# Substitutions in a minibinder against an LpdD-like protein

The site on this bacterial LpdD-like chaperone-like domain-containing protein posed a mixed chemical problem. It spanned an N-terminal strand and a C-terminal helix, where nonpolar side chains lay among acids, amides and exposed backbone. Covering nonpolar surface is generally favorable, but it also strips water from nearby polar groups, which then need new partners.

Target sequence: MVEYELTKGKGRVRIHATVNSMGSDLVVRIYNRNAHIGAVAIGDYDCEQERASVSVITRLGHKDDALAGEAAYLLSKSIKRAVCVIAGVHLDNITSEEIDKILANTRSAISEIVDVCNQQKHVN

The starting design was a 66-residue helical minibinder: GLRERLREAVFHFFKERGGSPISAAAAFYLVSKGKDEKAFAQVERNYSPEFAAEFRQFVRDFFASN

A model of the two together, with the target as the first chain:
């Protein structure tokens, strides 16, 4: 069951994201249409040191591992929780400009996910 | 203020009906941004048409009383 979903961008560079809970942790998918899993990353937040560490497993080298790693880092650091990111973005004959737009759309999606998650009440 | 009362009301609505905290946060976020129809559509997809209809009426009642 998807608990939150969004899209960023248009056409070939459109990015979809979905968010699910697993206890207090999050599972986030970042993908385009007809893509398969390219990389998985876990951002693990250490409350005492106030920082995130990231582990990445990649099936296909390029942008999926960097994209997954960056998303896991930013999400876990910003939300202060463990986040698993599953990334699958594939475009035939992708151009350098399209790569930049995909990354920008991904960062925009991450920003909105952070905003949504920060609406949750935190007790100190 | 009105925004904080809306937040508390939406989180209560979801909790009473077994909805998740992330779903409540997303619904509140969208309603607070004036994107009510997107909130209702997403709730319908993630839960049911009945849940979404109840949430729509809840939001209407909230703003009618505040």
């Amino acid at each position: 069951m998807v608990e939150y979903e969004l899209t960023k961008g248009k056409g070939r560079v459109r990015i979809h994201a979905t968010v699910n809970s697993m206890g207090s942790d999050l599972v986030v998918r970042i993908y385009n249409r007809n893509a398969h899993i390219g990389a998985v990353a876990i951002g693990d937040y250490d409350c005492e040191q106030e920082r995130a560490s990231v582990s990445v497993i990649t099936r296909l080298g390029h942008k999926d591992d960097a994209l997954a790693g960056e998303a896991a880092y930013l999400l876990s650091k910003s939300i202060k929780r463990a986040v698993c990111v599953i990334a699958g973005v594939h475009l035939d004959n992708i151009t350098s400009e399209e790569i930049d737009k995909i990354l920008a759309n991904t960062r925009s999606a991450i920003s909105e996910i952070v905003d949504v998650c920060n609406q949750q009440k935190h007790v100190n | 203020g009105l925004r904080e009362r809306l937040r508390e009301a939406v989180f209560h609505f979801f909790k009473e009906r077994g909805g998740s905290p992330i779903s409540a946060a997303a619904a509140f976020y969208l309603v607070s941004k004036g994107k009510d129809e997107k909130a209702f559509a997403q709730v319908e997809r993630n839960y049911s048409p009945e849940f979404a209809a109840e949430f729509r009426q809840f939001v209407r009642d909230f703003f009618a009383s505040n």

All structures and effects on binding described here were computed rather than measured, and may be mistaken. Each variant was compared with the template, meaning the best design up to that point.

## Y29K

The modelled interface deteriorated with Y29K, in the binder's second helix. The tyrosine had rested against E112, D115 and V116 on the target helix. Lysine might seem a natural partner for those acids, but the variant could not be placed reliably, so its contacts were unknown. Losing the ring's broad surface was a plausible cause.

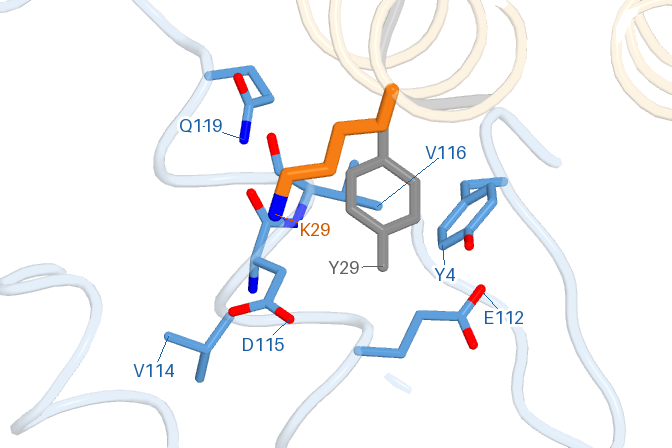
Y29K laid onto the earlier design's pose, with the old side chain gray, the new one orange and target residues, including E112, D115 and V116, blue. The close-ups each come from a single predicted structure, whose polar contacts are dashed; the text goes by what most predictions agree on, which may be fewer bonds.

## R7E

R7E reversed a charge in the first helix, and the modelled interface deteriorated. Arginine had donated a hydrogen bond to the backbone of target Q119. No dependable arrangement emerged for the variant, but a charged glutamate cannot donate such a bond, which may have mattered.

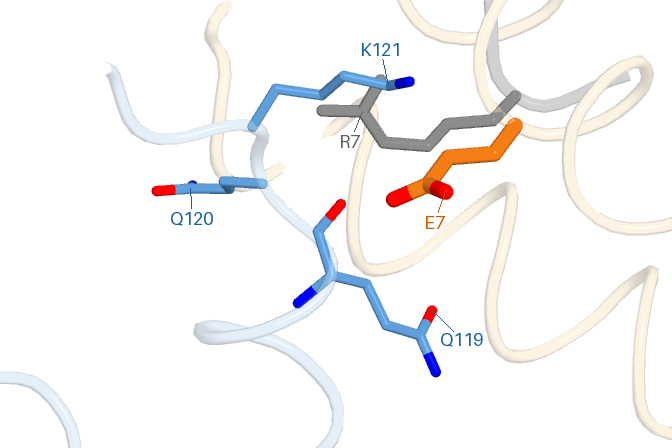
R7E beside target Q119, Q120 and K121.

## N46K

With N46K, in the third helix, the modelled interface stayed about the same. Asparagine had hydrogen-bonded to the backbone of target V2, whereas lysine lay against target E3. Binder L30 gained contact with target Y4, while binder S20 lost its packing against E3 and S23 its bond to that residue's backbone. These shifts may have offset one another.

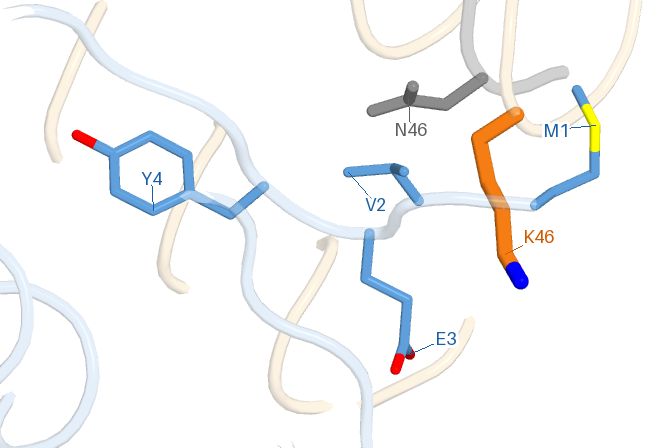
N46K beside target M1, V2, E3 and Y4.

## N46A

The substitution N46A improved the modelled interface greatly. Alanine gave up the hydrogen bond to target V2 and only grazed M1 and V2, so the contacts alone did not explain the gain. Perhaps a small, helix-favoring residue let the target's N-terminus settle without crowding or burying a polar group. A46 was carried forward in the template.

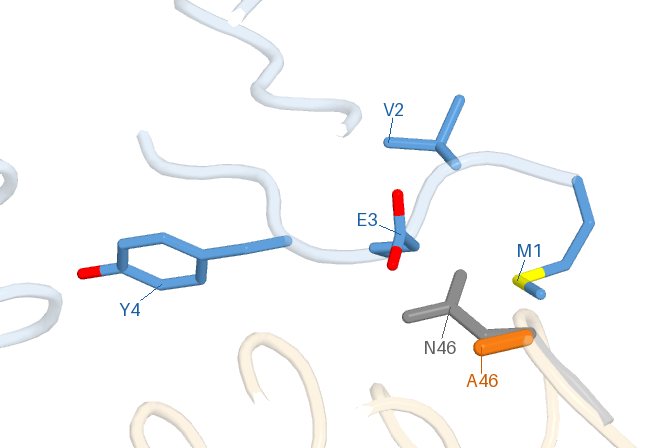
N46A near target residues M1 through Y4.

## R7W

R7W made the modelled interface deteriorate sharply. In this template, arginine had hydrogen-bonded to the backbone of target Q119 and H122. The variant's placement was uncertain, but a rigid, neutral indole was probably a poor replacement for a flexible cation at the end of the target helix.

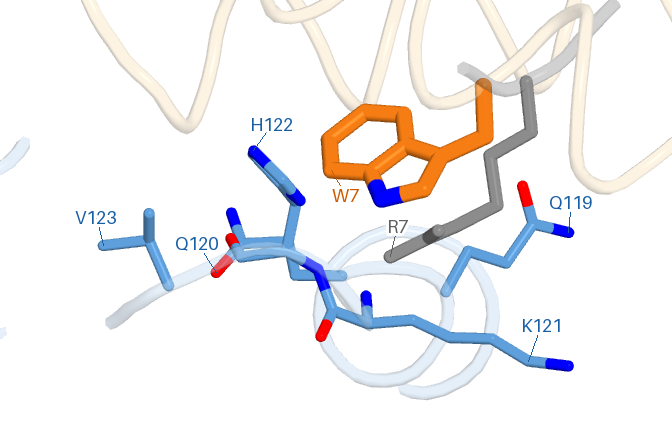
R7W with target Q119, Q120, K121 and H122.

## A46R

When A46R was introduced, the modelled interface deteriorated markedly. Arginine pressed against target M1, which alanine had only brushed, and binder S20 lost its packing with target E3. Lysine here had also disturbed S20, suggesting that long side chains interfered with the fit along the target strand.

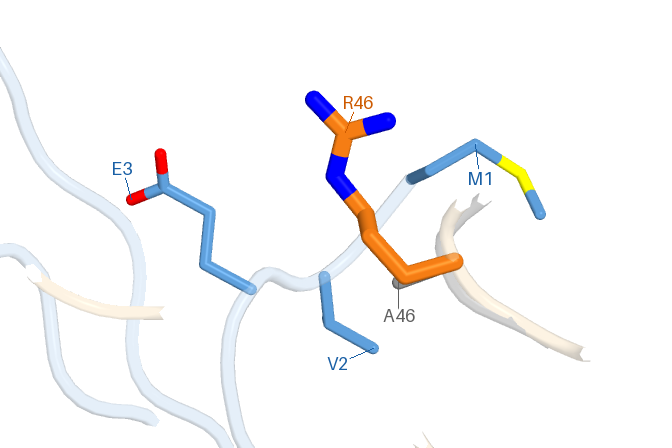
A46R beside target M1, V2 and E3.

## Y29N

A large deterioration of the modelled interface followed Y29N. No trustworthy pose was available to compare with tyrosine's packing on target E112, D115 and V116. Asparagine was probably too short and polar to cover that stretch of helix.

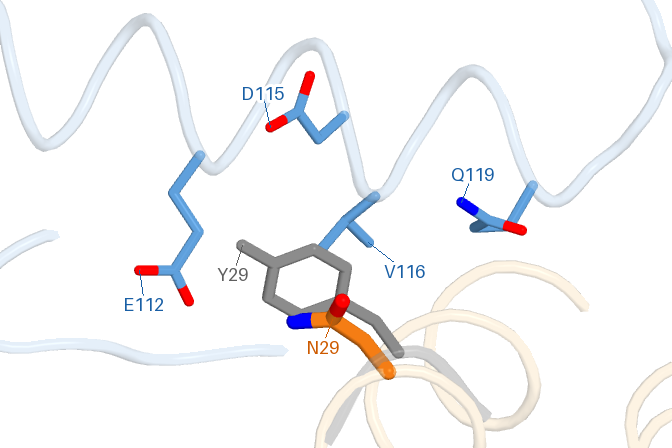
Y29N with target E112, D115, V116 and Q119.

## A26M

With A26M, in the second helix, the modelled interface deteriorated. Methionine sat against target Y4, as alanine had, but binder Q42 lost its own contact with that tyrosine. The extra bulk apparently displaced a neighbor without finding a new partner.

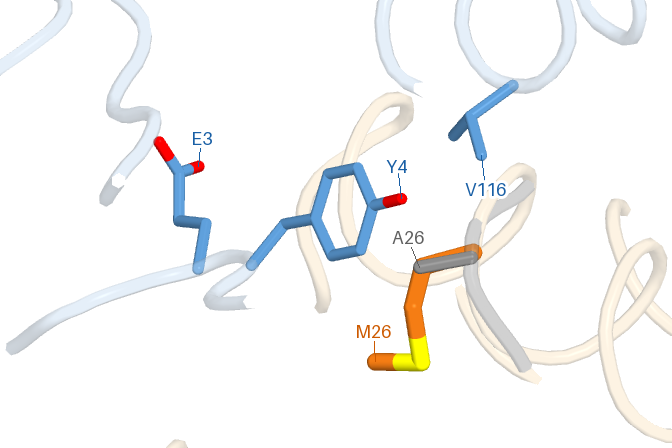
A26M near target E3, Y4 and V116.

## L30Y

L30Y, also in the second helix, improved the modelled interface substantially. Leucine had made no persistent contact with the target, whereas tyrosine both packed against and hydrogen-bonded to target Y4 and E112. A ring tipped with a hydroxyl seemed well suited to bridging the strand and helix while satisfying their polar groups.

Nearby, binder K38 gained a salt bridge to target E112. Binder Y29 exchanged its contact with E112 for one with target Q119, which binder F11 no longer packed against. Y30 joined A46 in the template.

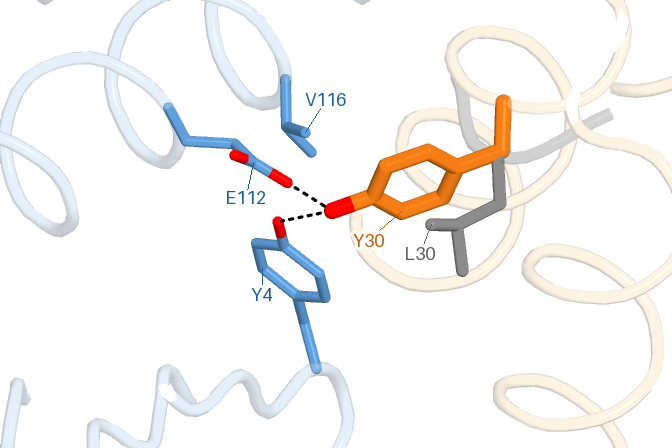
L30Y with target Y4, E112 and V116.

## I22V

Shortening a second-helix side chain through I22V left the modelled interface essentially unchanged. Isoleucine had touched target E3, V19, S21 and L26, while valine kept only E3. Binder S20 lost its hydrogen bond to target E3, but binder E4 gained a possibly compensating salt bridge to target K121. The template retained isoleucine.

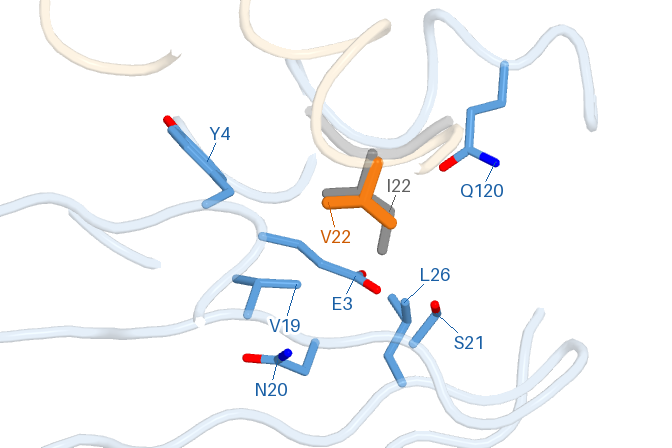
I22V among target E3, V19, S21 and L26.

## K38H

The modelled interface held steady with K38H, in the third helix. Lysine's salt bridge to target E112 disappeared, and histidine found no lasting partner. That ion pair probably contributed little, as is common where water competes for surface charges. K38 stayed in the template.

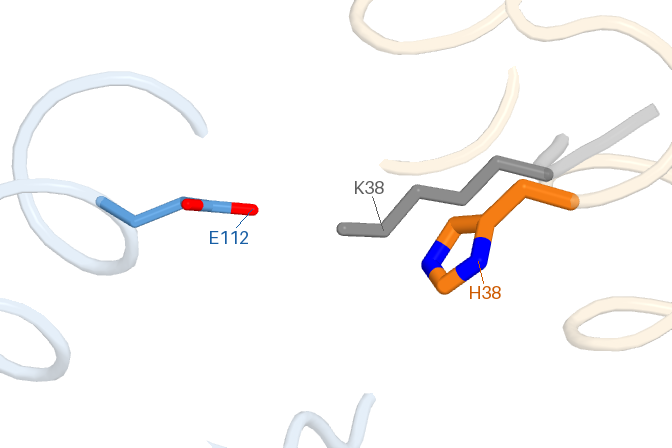
K38H and target E112.

## Y29V

Y29V caused the modelled interface to deteriorate severely. Valine still reached target V116 and Q119, but not D115. Binder Y30 also lost its hydrogen bond to target Y4 and its packing on E112, and binder R3 lost its bond to Q119. Nonpolar character alone seemed insufficient, and the larger ring may have helped position its neighbor.

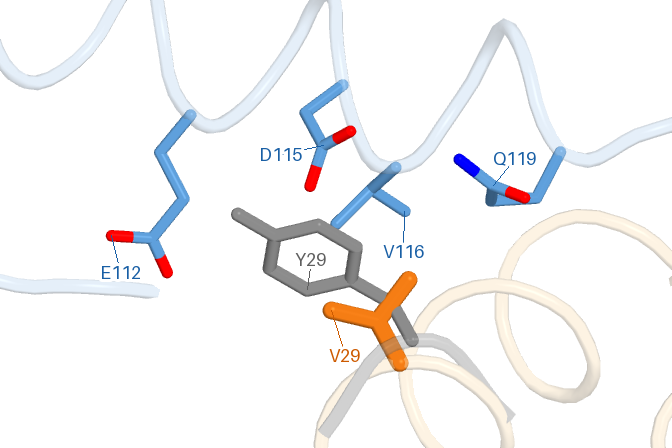
Y29V beside target E112, D115, V116 and Q119.

## S23F

After S23F, in the second helix, the modelled interface deteriorated greatly. Serine had hydrogen-bonded to the backbone of target E3, whereas phenylalanine spread over V2, E3 and Y4. Binder I22 and Y47 gained contacts with target Y4 and V2, respectively, but binder S20 and I22 both lost hold of E3. The added packing apparently could not replace a close polar fit along the strand.

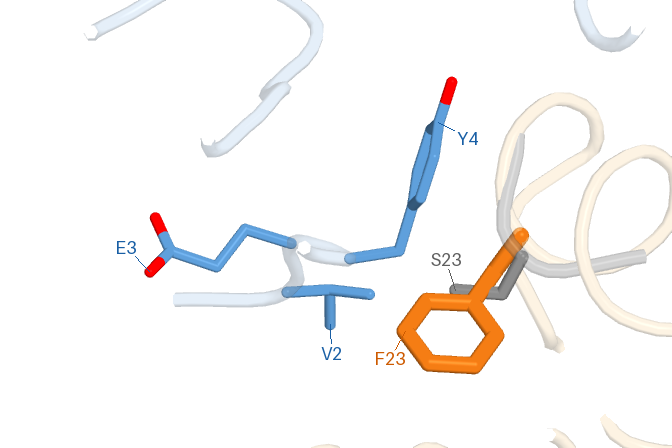
S23F with target V2, E3 and Y4.

## E4D

E4D, in the first helix, made little difference to the modelled interface and was not kept. Glutamate had only skimmed target H122, and the shorter aspartate made no consistent contact. Binder R3 and R7 lost their hydrogen bonds to target Q119, suggesting that this edge of the interface tolerated some rearrangement.

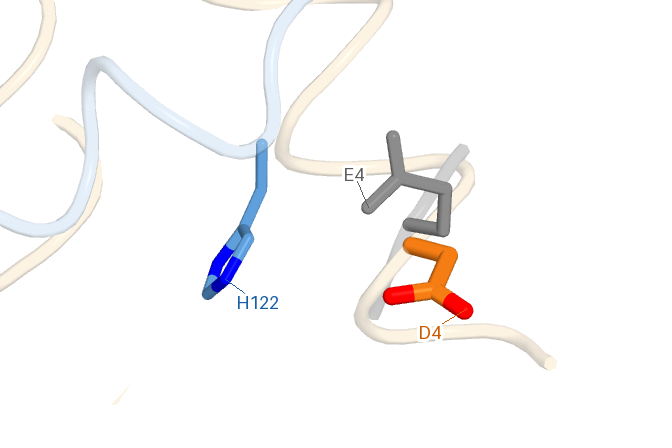
E4D and target H122.

## R7K

The modelled interface was much the same with R7K. Arginine had bonded to the backbone of target Q119 and Q120 and leaned on H122. Lysine kept the Q119 backbone bond and packed against that residue. Set beside the glutamate and tryptophan variants, this suggested that a flexible, positive donor mattered more than arginine's exact shape. The template kept R7.

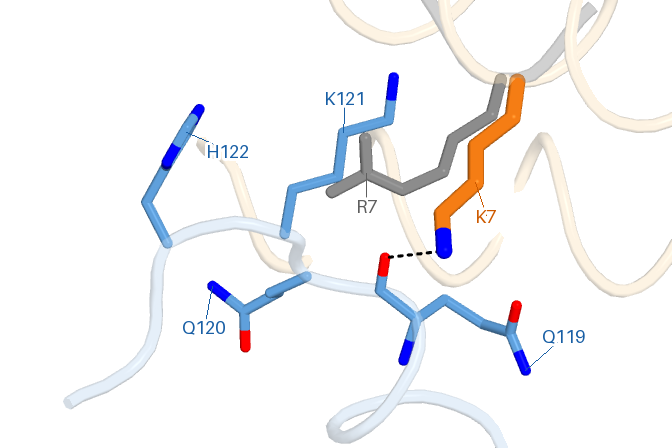
R7K near target Q119, Q120, K121 and H122.

## R3K

R3K, near the start of the first helix, produced no appreciable change in the modelled interface. Arginine's hydrogen bond to target Q119 was lost, and lysine formed no stable replacement. As with E4D, that bond appeared dispensable. The template was left as it was.

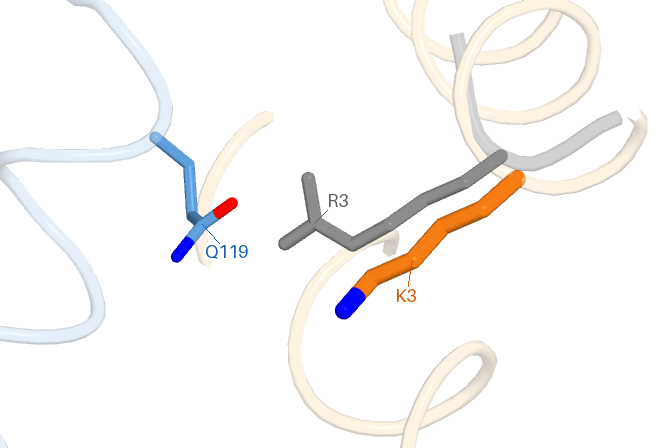
R3K and target Q119.

## Y29R

With Y29R, the modelled interface deteriorated steeply. Where tyrosine had covered target D115, V116 and Q119, arginine lay against E112 and V116 and formed salt bridges with E112 and D115. Binder A25 gained contact with Q119, but binder Y30 lost both its bond and its packing with target Y4, along with its packing on E112. Matching the target's charges apparently did not repay the disruption of Y30.

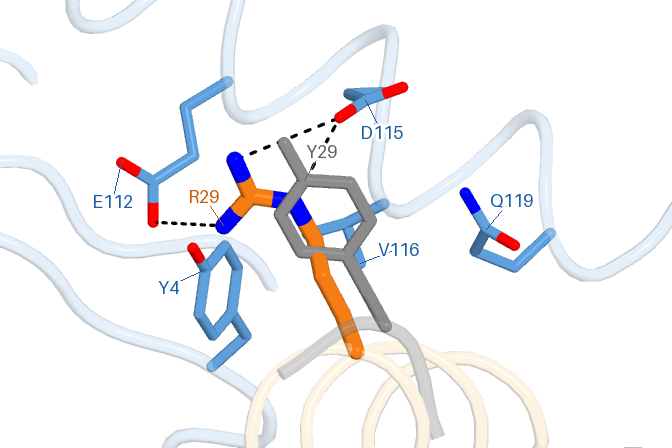
Y29R among target Y4, E112, D115, V116 and Q119.

## The final design

The best design carried N46A and L30Y. Its modelled interface was greatly improved over the start and was predicted with confidence.

Final sequence: GLRERLREAVFHFFKERGGSPISAAAAFYYVSKGKDEKAFAQVERAYSPEFAAEFRQFVRDFFASN

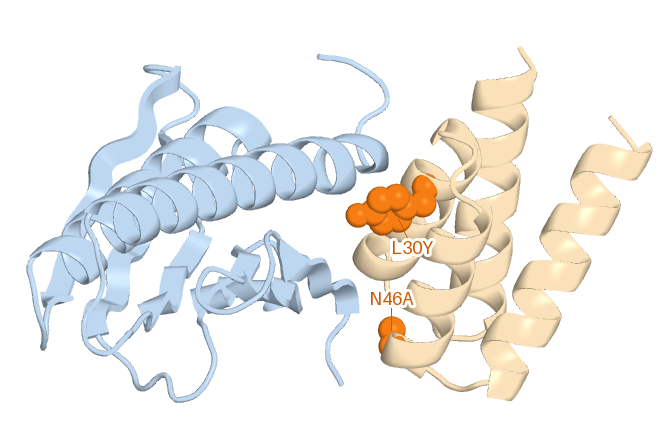
The whole final complex, with the target pale blue, the binder pale orange and the side chains that differ from the start as orange spheres.

## What this target wants from a binder

The predictions favored adjacent tyrosines on the binder's second helix: Y29 lying across target D115, V116 and Q119, and Y30 linking target Y4 to E112. Every replacement tried for Y29 fared worse, even cations that complemented the nearby acids.

Along the target's N-terminal stretch, the predictions favored small binder residues: serine at 23 to bond with the backbone, and alanine at 26 and 46. At the end of the target helix, they favored a flexible, positive donor, arginine or lysine, at binder position 7. Binder positions 3, 4, 22 and 38 each tolerated the modest substitution tried.

The changes to avoid, according to these predictions, were added bulk at binder positions 23, 26 and 46, an acid or large ring at 7, and loss of the tyrosine at 29.